# Antibody variants against a bacterial HotDog ACOT-type protein

A lysine on a target loop was the landmark of this site, lying between a largely hydrophobic strand surface and a helix with both charged and nonpolar side chains. The target was a bacterial HotDog ACOT-type domain-containing protein, and the binder was an antibody Fv.

Target sequence: MELISTKICKTSDIGVNDNLFGGTMLSWMDEAGGTYAAIKCCTPNMITLKIDEVVFQRPVKVKEHIKIYGKILSIGKSSIKLKIEAYRLNFNEHGQEDLVCSTQMLFVRINENGRATPIEEMVRVNLVKNL

Starting design: VH: QVQLQQWGAGLLKPSETLSLTCAVYGGAVSEMQLSWIRQPPGKGLEWIGEIFMFGSTNYNPSLKSRVTMSVDTSKNQFSLKVSSVTAADTAVYFCARLVLGEDFNGVWGKGTTVTVSS VL: QSVLTQPPSASGTPGQRVSISCSGSSSNIGGHIVWWYQQLPGTAPKLLIFDLDQNPSGVPDRFSGSKSGTSASLAISGLRSEDEADYYCAAWDDSLNMHVFGTGTKVTVL

This is the structural model for those sequences.
């Protein structure tokens, strides 16, 4: 899996129980996944079609550092499916990483009319070769 | 692994509408693209068109005026209609996933024979 | 109006190498990857090759492809009786905005 984003949990990110708000974590993962999809598909015109089951494993506190990783699971003609995992750094254990949240996301290329449109052929082929 | 099961009426009269269905197992139609291909007896393969998620389509220009493809997410099925058929539409019709990837490896239905009487 | 032209037939004896040509244009083979399909009698086509040297899982590496300009070729090395089938090239065509198939080649094992 590739490192695709890093975040620091700020006081503004906290929900009602002194933990990082789950919606904020999802927002970070969707932005990271969306950027990764856009880079890999060589187009900014990727939208989130589906977020699969989201599993929150551990809480996140203010000051904790988050690493978000991604990998490609599959390539469609107009779509890319990603595994997205977020880890918190444990500075007390020599930078060990604890899984916080995981999901799978499906991104689709769209045209100017909001309709699904093919990812460029050679881009798709090169992505399939690297699976 | 995705599997495709197809069916439809096999014998038609001229001017009728051909209607075929392709059911998807092991995947969701809302997340994929599908192609239809036909093969006249003793002849080569002809691409009819494709349908994407959200229902957008791209048709063979020579058939475009008579072809309609659709998706039914509640039944997890794709459909093909060809209107105003003639003897020239006699063929084996295939639904196929032509995309390669971890979840899908180029999958074809078994084919449906359609005969248009003269 | 065949966009991709193949010889109608090819033949060889077991163990020989057989090559099948596919002639296209700059709007298809010249700018796009080439797919090769095998169709055994009474069955649906099966993908053999995409992008010249990519064999799907379960396809022997004795099937290989090449491309030069607007033409492509499928080679079958170590020909076997089970290779007797119809073979089709395919590519996207920019002018027609569609997927196009070759005219097909019947391979006979003598």
């Amino acid at each position: 899996m590739e490192l695709i984003s890093t975040k620091i949990c700020k006081t503004s990110d906290i929900g009602v129980n002194d933990n990082l708000f789950g919606g904020t974590m999802l927002s970070w993962m969707d932005e990271a996944g969306g950027t990764y999809a856009a880079i890999k598909c060589c187009t900014p015109n990727m939208i989130t079609l589906k977020i699969d089951e989201v599993v929150f494993q551990r809480p996140v506190k203010v000051k904790e550092h988050i690493k978000i990783y991604g990998k490609i699971l599959s390539i469609g003609k107009s779509s890319i499916k990603l595994k997205i995992e977020a880890y918190r750094l444990n500075f007390n254990e020599h930078g060990q990483e604890d899984l916080v949240c995981s999901t799978q996301m499906l991104f689709v290329r769209i045209n100017e009319n909001g309709r699904a449109t093919p990812i460029e052929e050679m881009v798709r082929v090169n992505l399939v070769k690297n699976l | 692994q995705v599997q495709l099961q197809q069916w439809g009426a096999g014998l038609l009269k001229p001017s009728e509408t051909l209607s075929l269905t392709c059911a998807v197992y092991g995947g969701a139609v809302s997340e994929m693209q599908l192609s239809w291909i036909r093969q006249p007896p003793g002849k080569g393969l002809e691409w009819i068109g494709e349908i994407f998620m959200f229902g957008s389509t791209n048709y063979n220009p020579s058939l475009k005026s008579r072809v309609t493809m659709s998706v039914d997410t509640s039944k997890n099925q794709f459909s093909l209609k060809v209107s105003s058929v003639t003897a020239a539409d006699t063929a084996v019709y295939f639904c196929a996933r032509l995309v390669l990837g971890e979840d899908f490896n180029g999958v074809w239905g078994k084919g449906t024979t359609v005969t248009v009487s003269s | 109006q065949s966009v991709l032209t193949q010889p109608p037939s090819a033949s060889g004896t077991p163990g020989q190498r057989v090559s099948i040509s596919c002639s296209g244009s700059s709007s298809n083979i010249g700018g796009h990857i080439v797919w090769w399909y095998q169709q055994l009698p009474g069955t649906a086509p099966k993908l053999l090759i995409f992008d010249l040297d990519q064999n799907p899982s379960g396809v022997p590496d004795r099937f290989s492809g090449s491309k030069s300009g607007t033409s492509a070729s499928l080679a079958i090395s170590g020909l076997r009786s089970e290779d007797e089938a119809d073979y089709y090239c395919a590519a996207w065509d920019d002018s027609l905005n569609m997927h196009v198939f070759g005219t097909g080649t019947k391979v006979t094992v003598l």

Binder residues are marked HC (heavy chain) or LC (light chain) and numbered sequentially along each chain; unmarked residues belong to the target. At the start, the HC met the loop lysine, K77, and the strands, while the LC covered the helix from E121 to K129. Every structure and outcome here was predicted by computation, and none was measured. Each mutant was made from and compared with the reference, the best design up to that point.

## 1. LC position 51

D to P at position 51 of the LC was predicted to diminish binding greatly. In CDR-L2, the aspartate had rested against V125 and formed a salt bridge with K129. Proline removes the charge and constrains the backbone, but the mutant could not be placed reliably, so the cause remained uncertain.

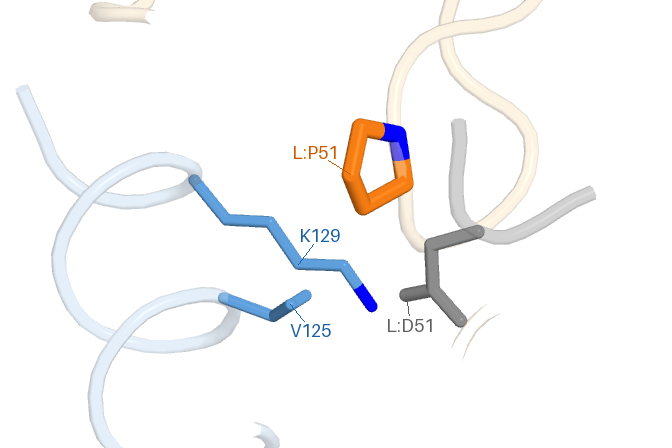
LC D to P at position 51, overlaid on the reference pose, with the old side chain gray, the new one orange, and target V125 and K129 blue. These views use one predicted model apiece and draw its polar contacts as dashes; the discussion ignores those that don't recur across predictions.

## 2. LC position 32

H to R at position 32 of the LC was far inferior by the score. This CDR-L1 histidine had touched E121 and hydrogen-bonded to it. Arginine might seem a natural partner for glutamate, yet no dependable complex emerged, perhaps because the longer side chain did not fit.

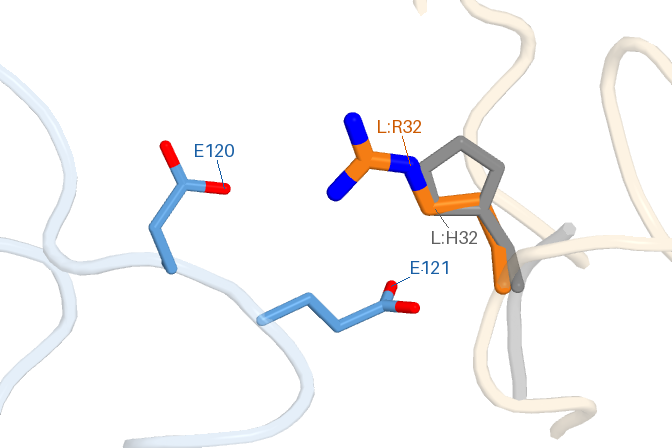
LC H to R at position 32, overlaid on the reference pose near target E120 and E121.

## 3. HC position 98

L to W at position 98 of the HC was predicted to boost binding greatly. The CDR-H3 leucine had made no consistent contact, whereas tryptophan reached I75, G76, K77 and R124. Its broad ring probably filled space between the target's loop and helix. Among other shifts, HC F54 gained I47 and A116, while HC M53 lost A116. This mutant became the reference.

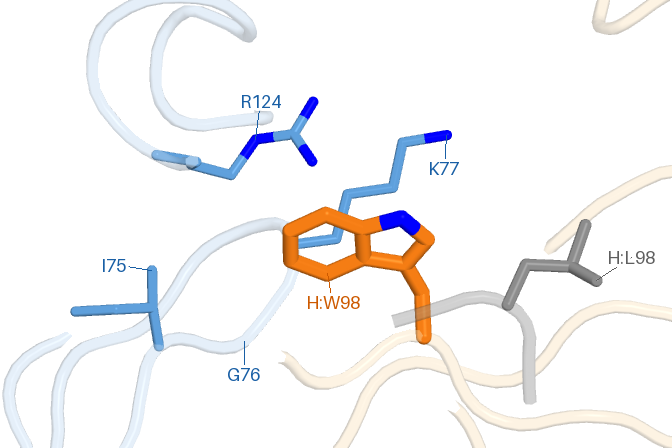
HC L to W at position 98, with target I75, G76, K77 and R124.

## 4. HC positions 53 and 98

With M to A at position 53 and W to F at position 98 of the HC, the modelled interface deteriorated sharply. The CDR-H2 methionine had lain against S78 and V108, and the tryptophan had spanned loop and helix. No trustworthy pose remained. Both substitutions removed bulk and plausibly left gaps, but their effects could not be separated.

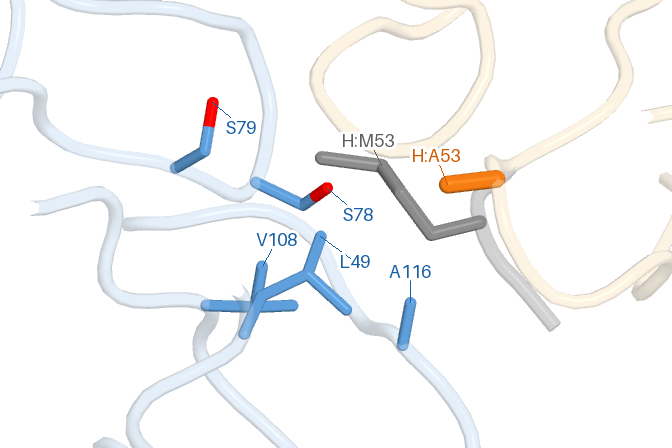
HC M to A at position 53, overlaid on the reference pose near target L49, S78 and V108.

## 5. HC position 52

F to Y at position 52 of the HC was predicted to be harmless, without clear benefit. The CDR-H2 phenylalanine had contacted K77 and P118, and tyrosine kept only P118. Either aromatic ring seemed acceptable, and the reference stood.

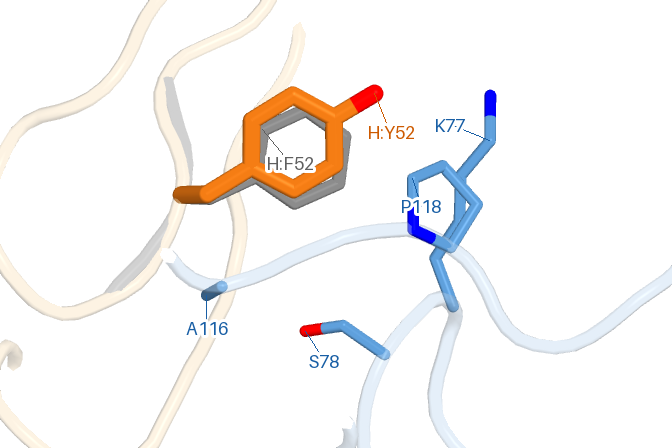
HC F to Y at position 52, with target K77 and P118.

## 6. HC positions 100 and 101

L to W at position 100 with G to T at position 101 of the HC was predicted to be very harmful. The leucine had touched V128 and shared a backbone hydrogen bond with I75, while the glycine grazed L73 and L131. The mutant's placement was unreliable; extra bulk at either position may have disturbed this close approach of CDR-H3.

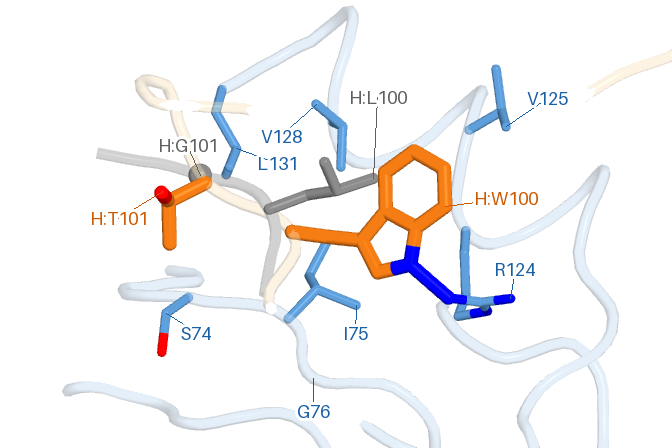
HC L to W at position 100 and G to T at position 101, with target I75, V128 and L131.

## 7. LC position 51

D to A at position 51 of the LC was far inferior by the score. The aspartate had paired with K129, and the mutant gave no credible pose. Since alanine lacks proline's backbone constraint, the likelier problem was losing that interaction with nothing to compensate.

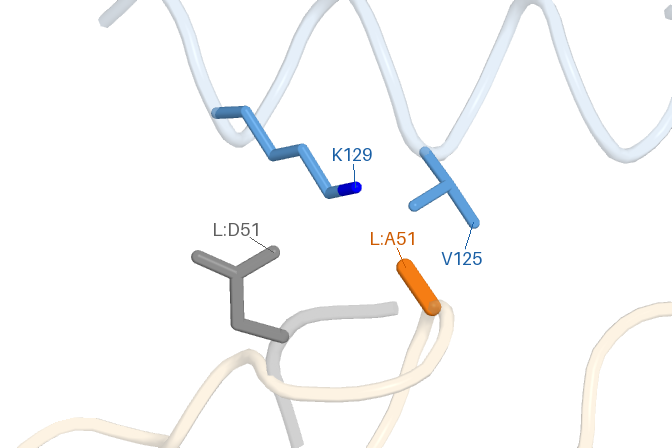
LC D to A at position 51, overlaid on the reference pose near target V125 and K129.

## 8. HC positions 33 and 53

After Q to D at position 33 and M to P at position 53 of the HC, the modelled interface improved. The CDR-H1 glutamine had simply leaned on K77. Aspartate hydrogen-bonded to the backbone of K77 and S78 and to the S78 side chain, as suits a carboxylate facing amide and hydroxyl donors. Proline kept V108 and exchanged S78 for L49 and A116, while HC F54 lost A116. Neither substitution was tested alone, and both entered the reference.

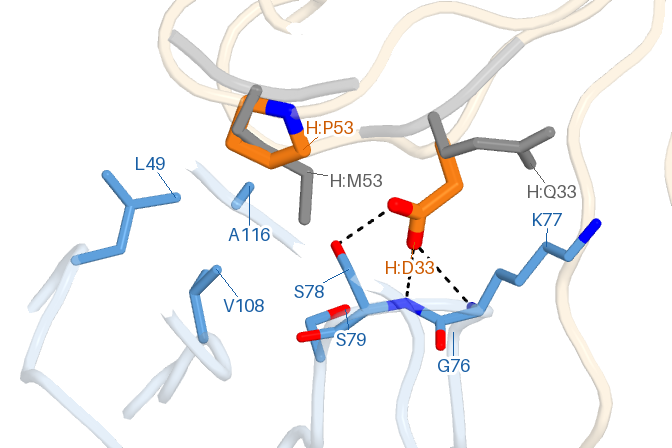
HC Q to D at position 33 and M to P at position 53, with target L49, K77, S78, V108 and A116.

## 9. LC position 55

N to R at position 55 of the LC left predicted binding about the same. Neither residue engaged the target steadily from this CDR-L2 position, which probably explained the indifference, although LC F50 lost contact with V128. The substitution was not kept.

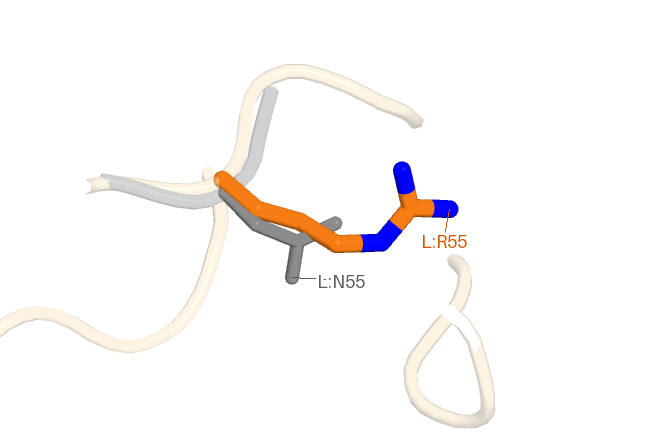
LC N to R at position 55, with no target residue near enough to draw.

## 10. HC position 56

S to F at position 56 of the HC was predicted to diminish binding. The CDR-H2 serine had touched R115 and hydrogen-bonded to the A116 backbone; phenylalanine retained only the R115 contact. HC E31 also came near the like-charged target D52. Either change could have contributed.

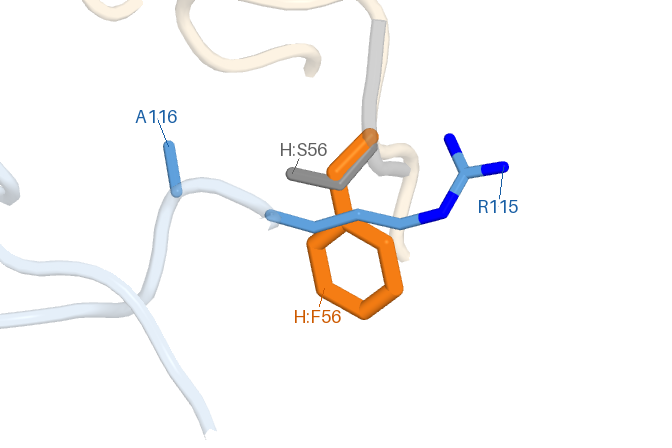
HC S to F at position 56, with target R115 and A116.

## 11. HC positions 53 and 104

P to M at position 53 with F to L at position 104 of the HC was superior by the score, and both were carried forward. The restored methionine held V108 but lacked proline's contacts with L49 and A116. HC F54 regained A116, and HC E31 lost L49. In CDR-H3, leucine just brushed S74, where phenylalanine had made no steady contact. These small shifts did not explain the gain.

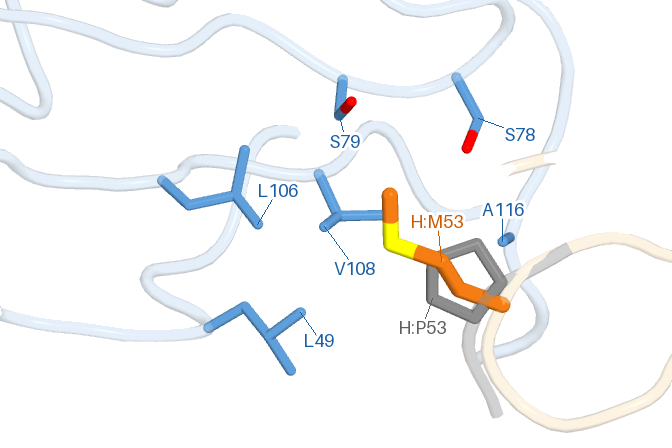
HC P to M at position 53, with target L49, V108 and A116.

## 12. HC position 54 and LC position 51

F to T at position 54 of the HC with D to M at position 51 of the LC made the modelled interface deteriorate severely. Threonine kept A116 but lost the ring's hydrophobic contacts with I47 and L49. Methionine still lay against V125 and K129, without the salt bridge. HC W98 also lost G76, K77 and R124, suggesting a wider disturbance that could not be assigned to either substitution.

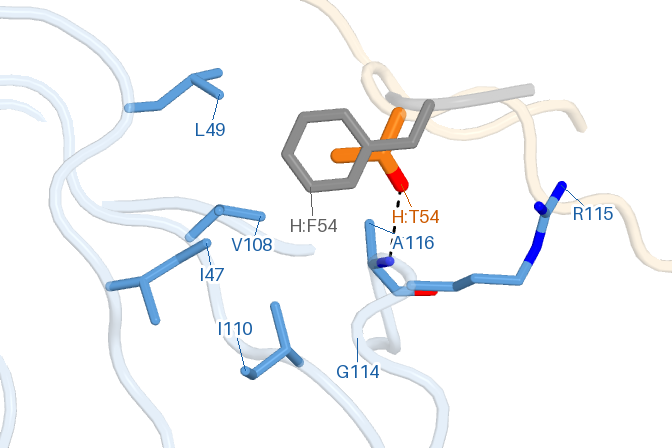
HC F to T at position 54, with target I47, L49 and A116.

## 13. HC positions 53 and 104

M to Y at position 53 with L to S at position 104 of the HC was predicted to be strongly harmful. Methionine had contacted V108 and leucine had skimmed S74, but the mutant had no convincing placement. Tyrosine may have crowded the strand surface, or serine may have left CDR-H3 poorly supported.

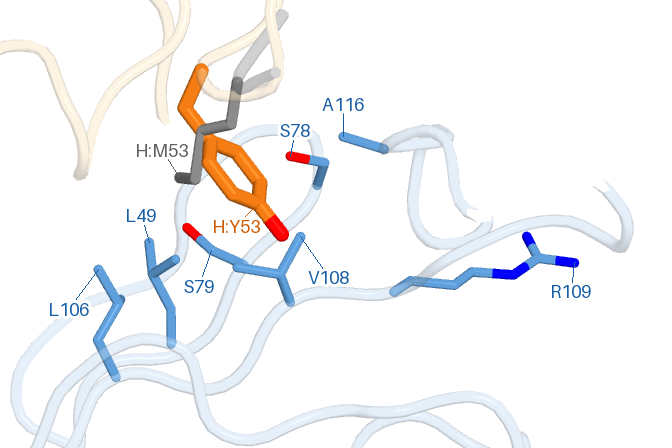
HC M to Y at position 53, overlaid on the reference pose near target L49, S78 and V108.

## 14. HC positions 52 and 101

F to Y at position 52 with G to S at position 101 of the HC was inferior by the score. Tyrosine preserved the contacts with K77 and P118. Serine settled against S74, replacing glycine's light touches on L73, S74 and L131. Because tyrosine alone had been neutral in an earlier reference, losing glycine was the likelier cause.

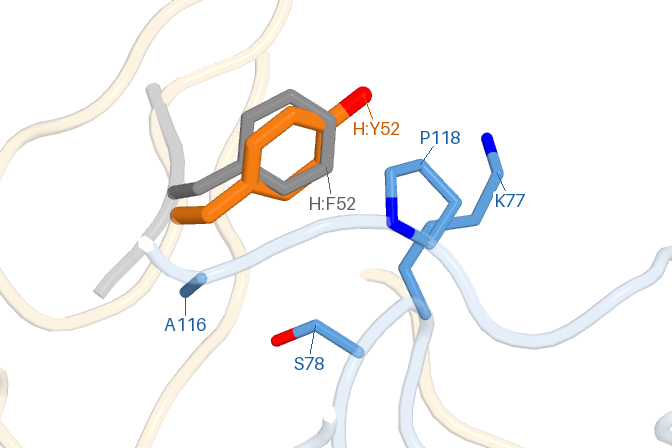
HC F to Y at position 52, with target K77, S78, A116 and P118.

## 15. LC positions 51 and 54

D to S at position 51 with Q to L at position 54 of the LC was predicted to be harmless, and the reference stayed. Serine gave up the K129 salt bridge and scarcely reached V125, while leucine lay along K129 as glutamine had. The salt bridge thus appeared dispensable in this combination, for reasons the contacts did not reveal.

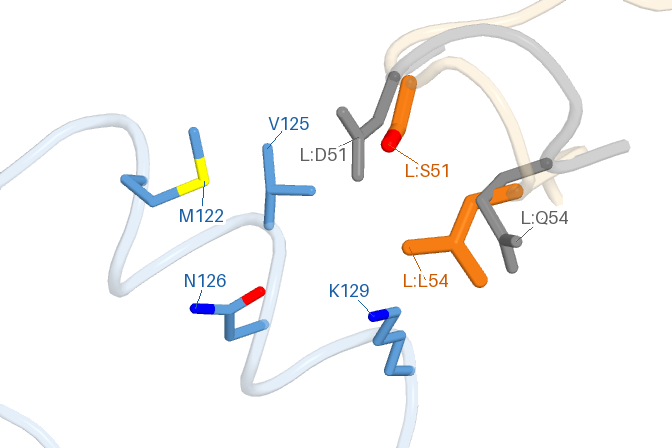
LC D to S at position 51 and Q to L at position 54, with target V125 and K129.

## The best design and what the target favored

Mutant 11 was the best overall, far superior to the start by the score, with a confidently predicted interface. It differed from the start in carrying HC D33, HC W98 and HC L104.

Final design: VH: QVQLQQWGAGLLKPSETLSLTCAVYGGAVSEMDLSWIRQPPGKGLEWIGEIFMFGSTNYNPSLKSRVTMSVDTSKNQFSLKVSSVTAADTAVYFCARWVLGEDLNGVWGKGTTVTVSS VL: QSVLTQPPSASGTPGQRVSISCSGSSSNIGGHIVWWYQQLPGTAPKLLIFDLDQNPSGVPDRFSGSKSGTSASLAISGLRSEDEADYYCAAWDDSLNMHVFGTGTKVTVL

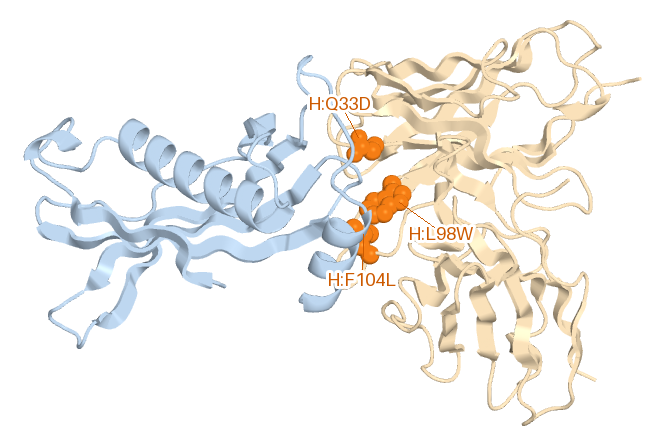
The final complex, with the target pale blue, the binder pale orange, and side chains that differ from the start as orange spheres.

Around the K77 loop, the predictions favored a large aromatic residue, HC W98, the only gain traced to a single substitution. Beside it sat a short hydrogen-bond acceptor, HC D33, a salt-bridge partner, HC E50, and either F or Y at HC position 52. On the strands, they favored hydrophobic cover from HC F54 and from M or P at HC position 53, with HC E31 pairing with K50. Along the helix, the preferred arrangement had LC H32 bonded to E121, LC I33 against M122 and V125, and LC D51 facing K129.

The predictions argued against arginine at LC position 32, phenylalanine at HC position 56, and nonpolar replacements for LC D51, although serine passed there alongside LC L54. On the less direct evidence of paired substitutions, they also disfavored added bulk at HC positions 100 and 101, alanine or tyrosine at HC position 53, serine at HC position 104, and smaller side chains in place of HC F54 or HC W98.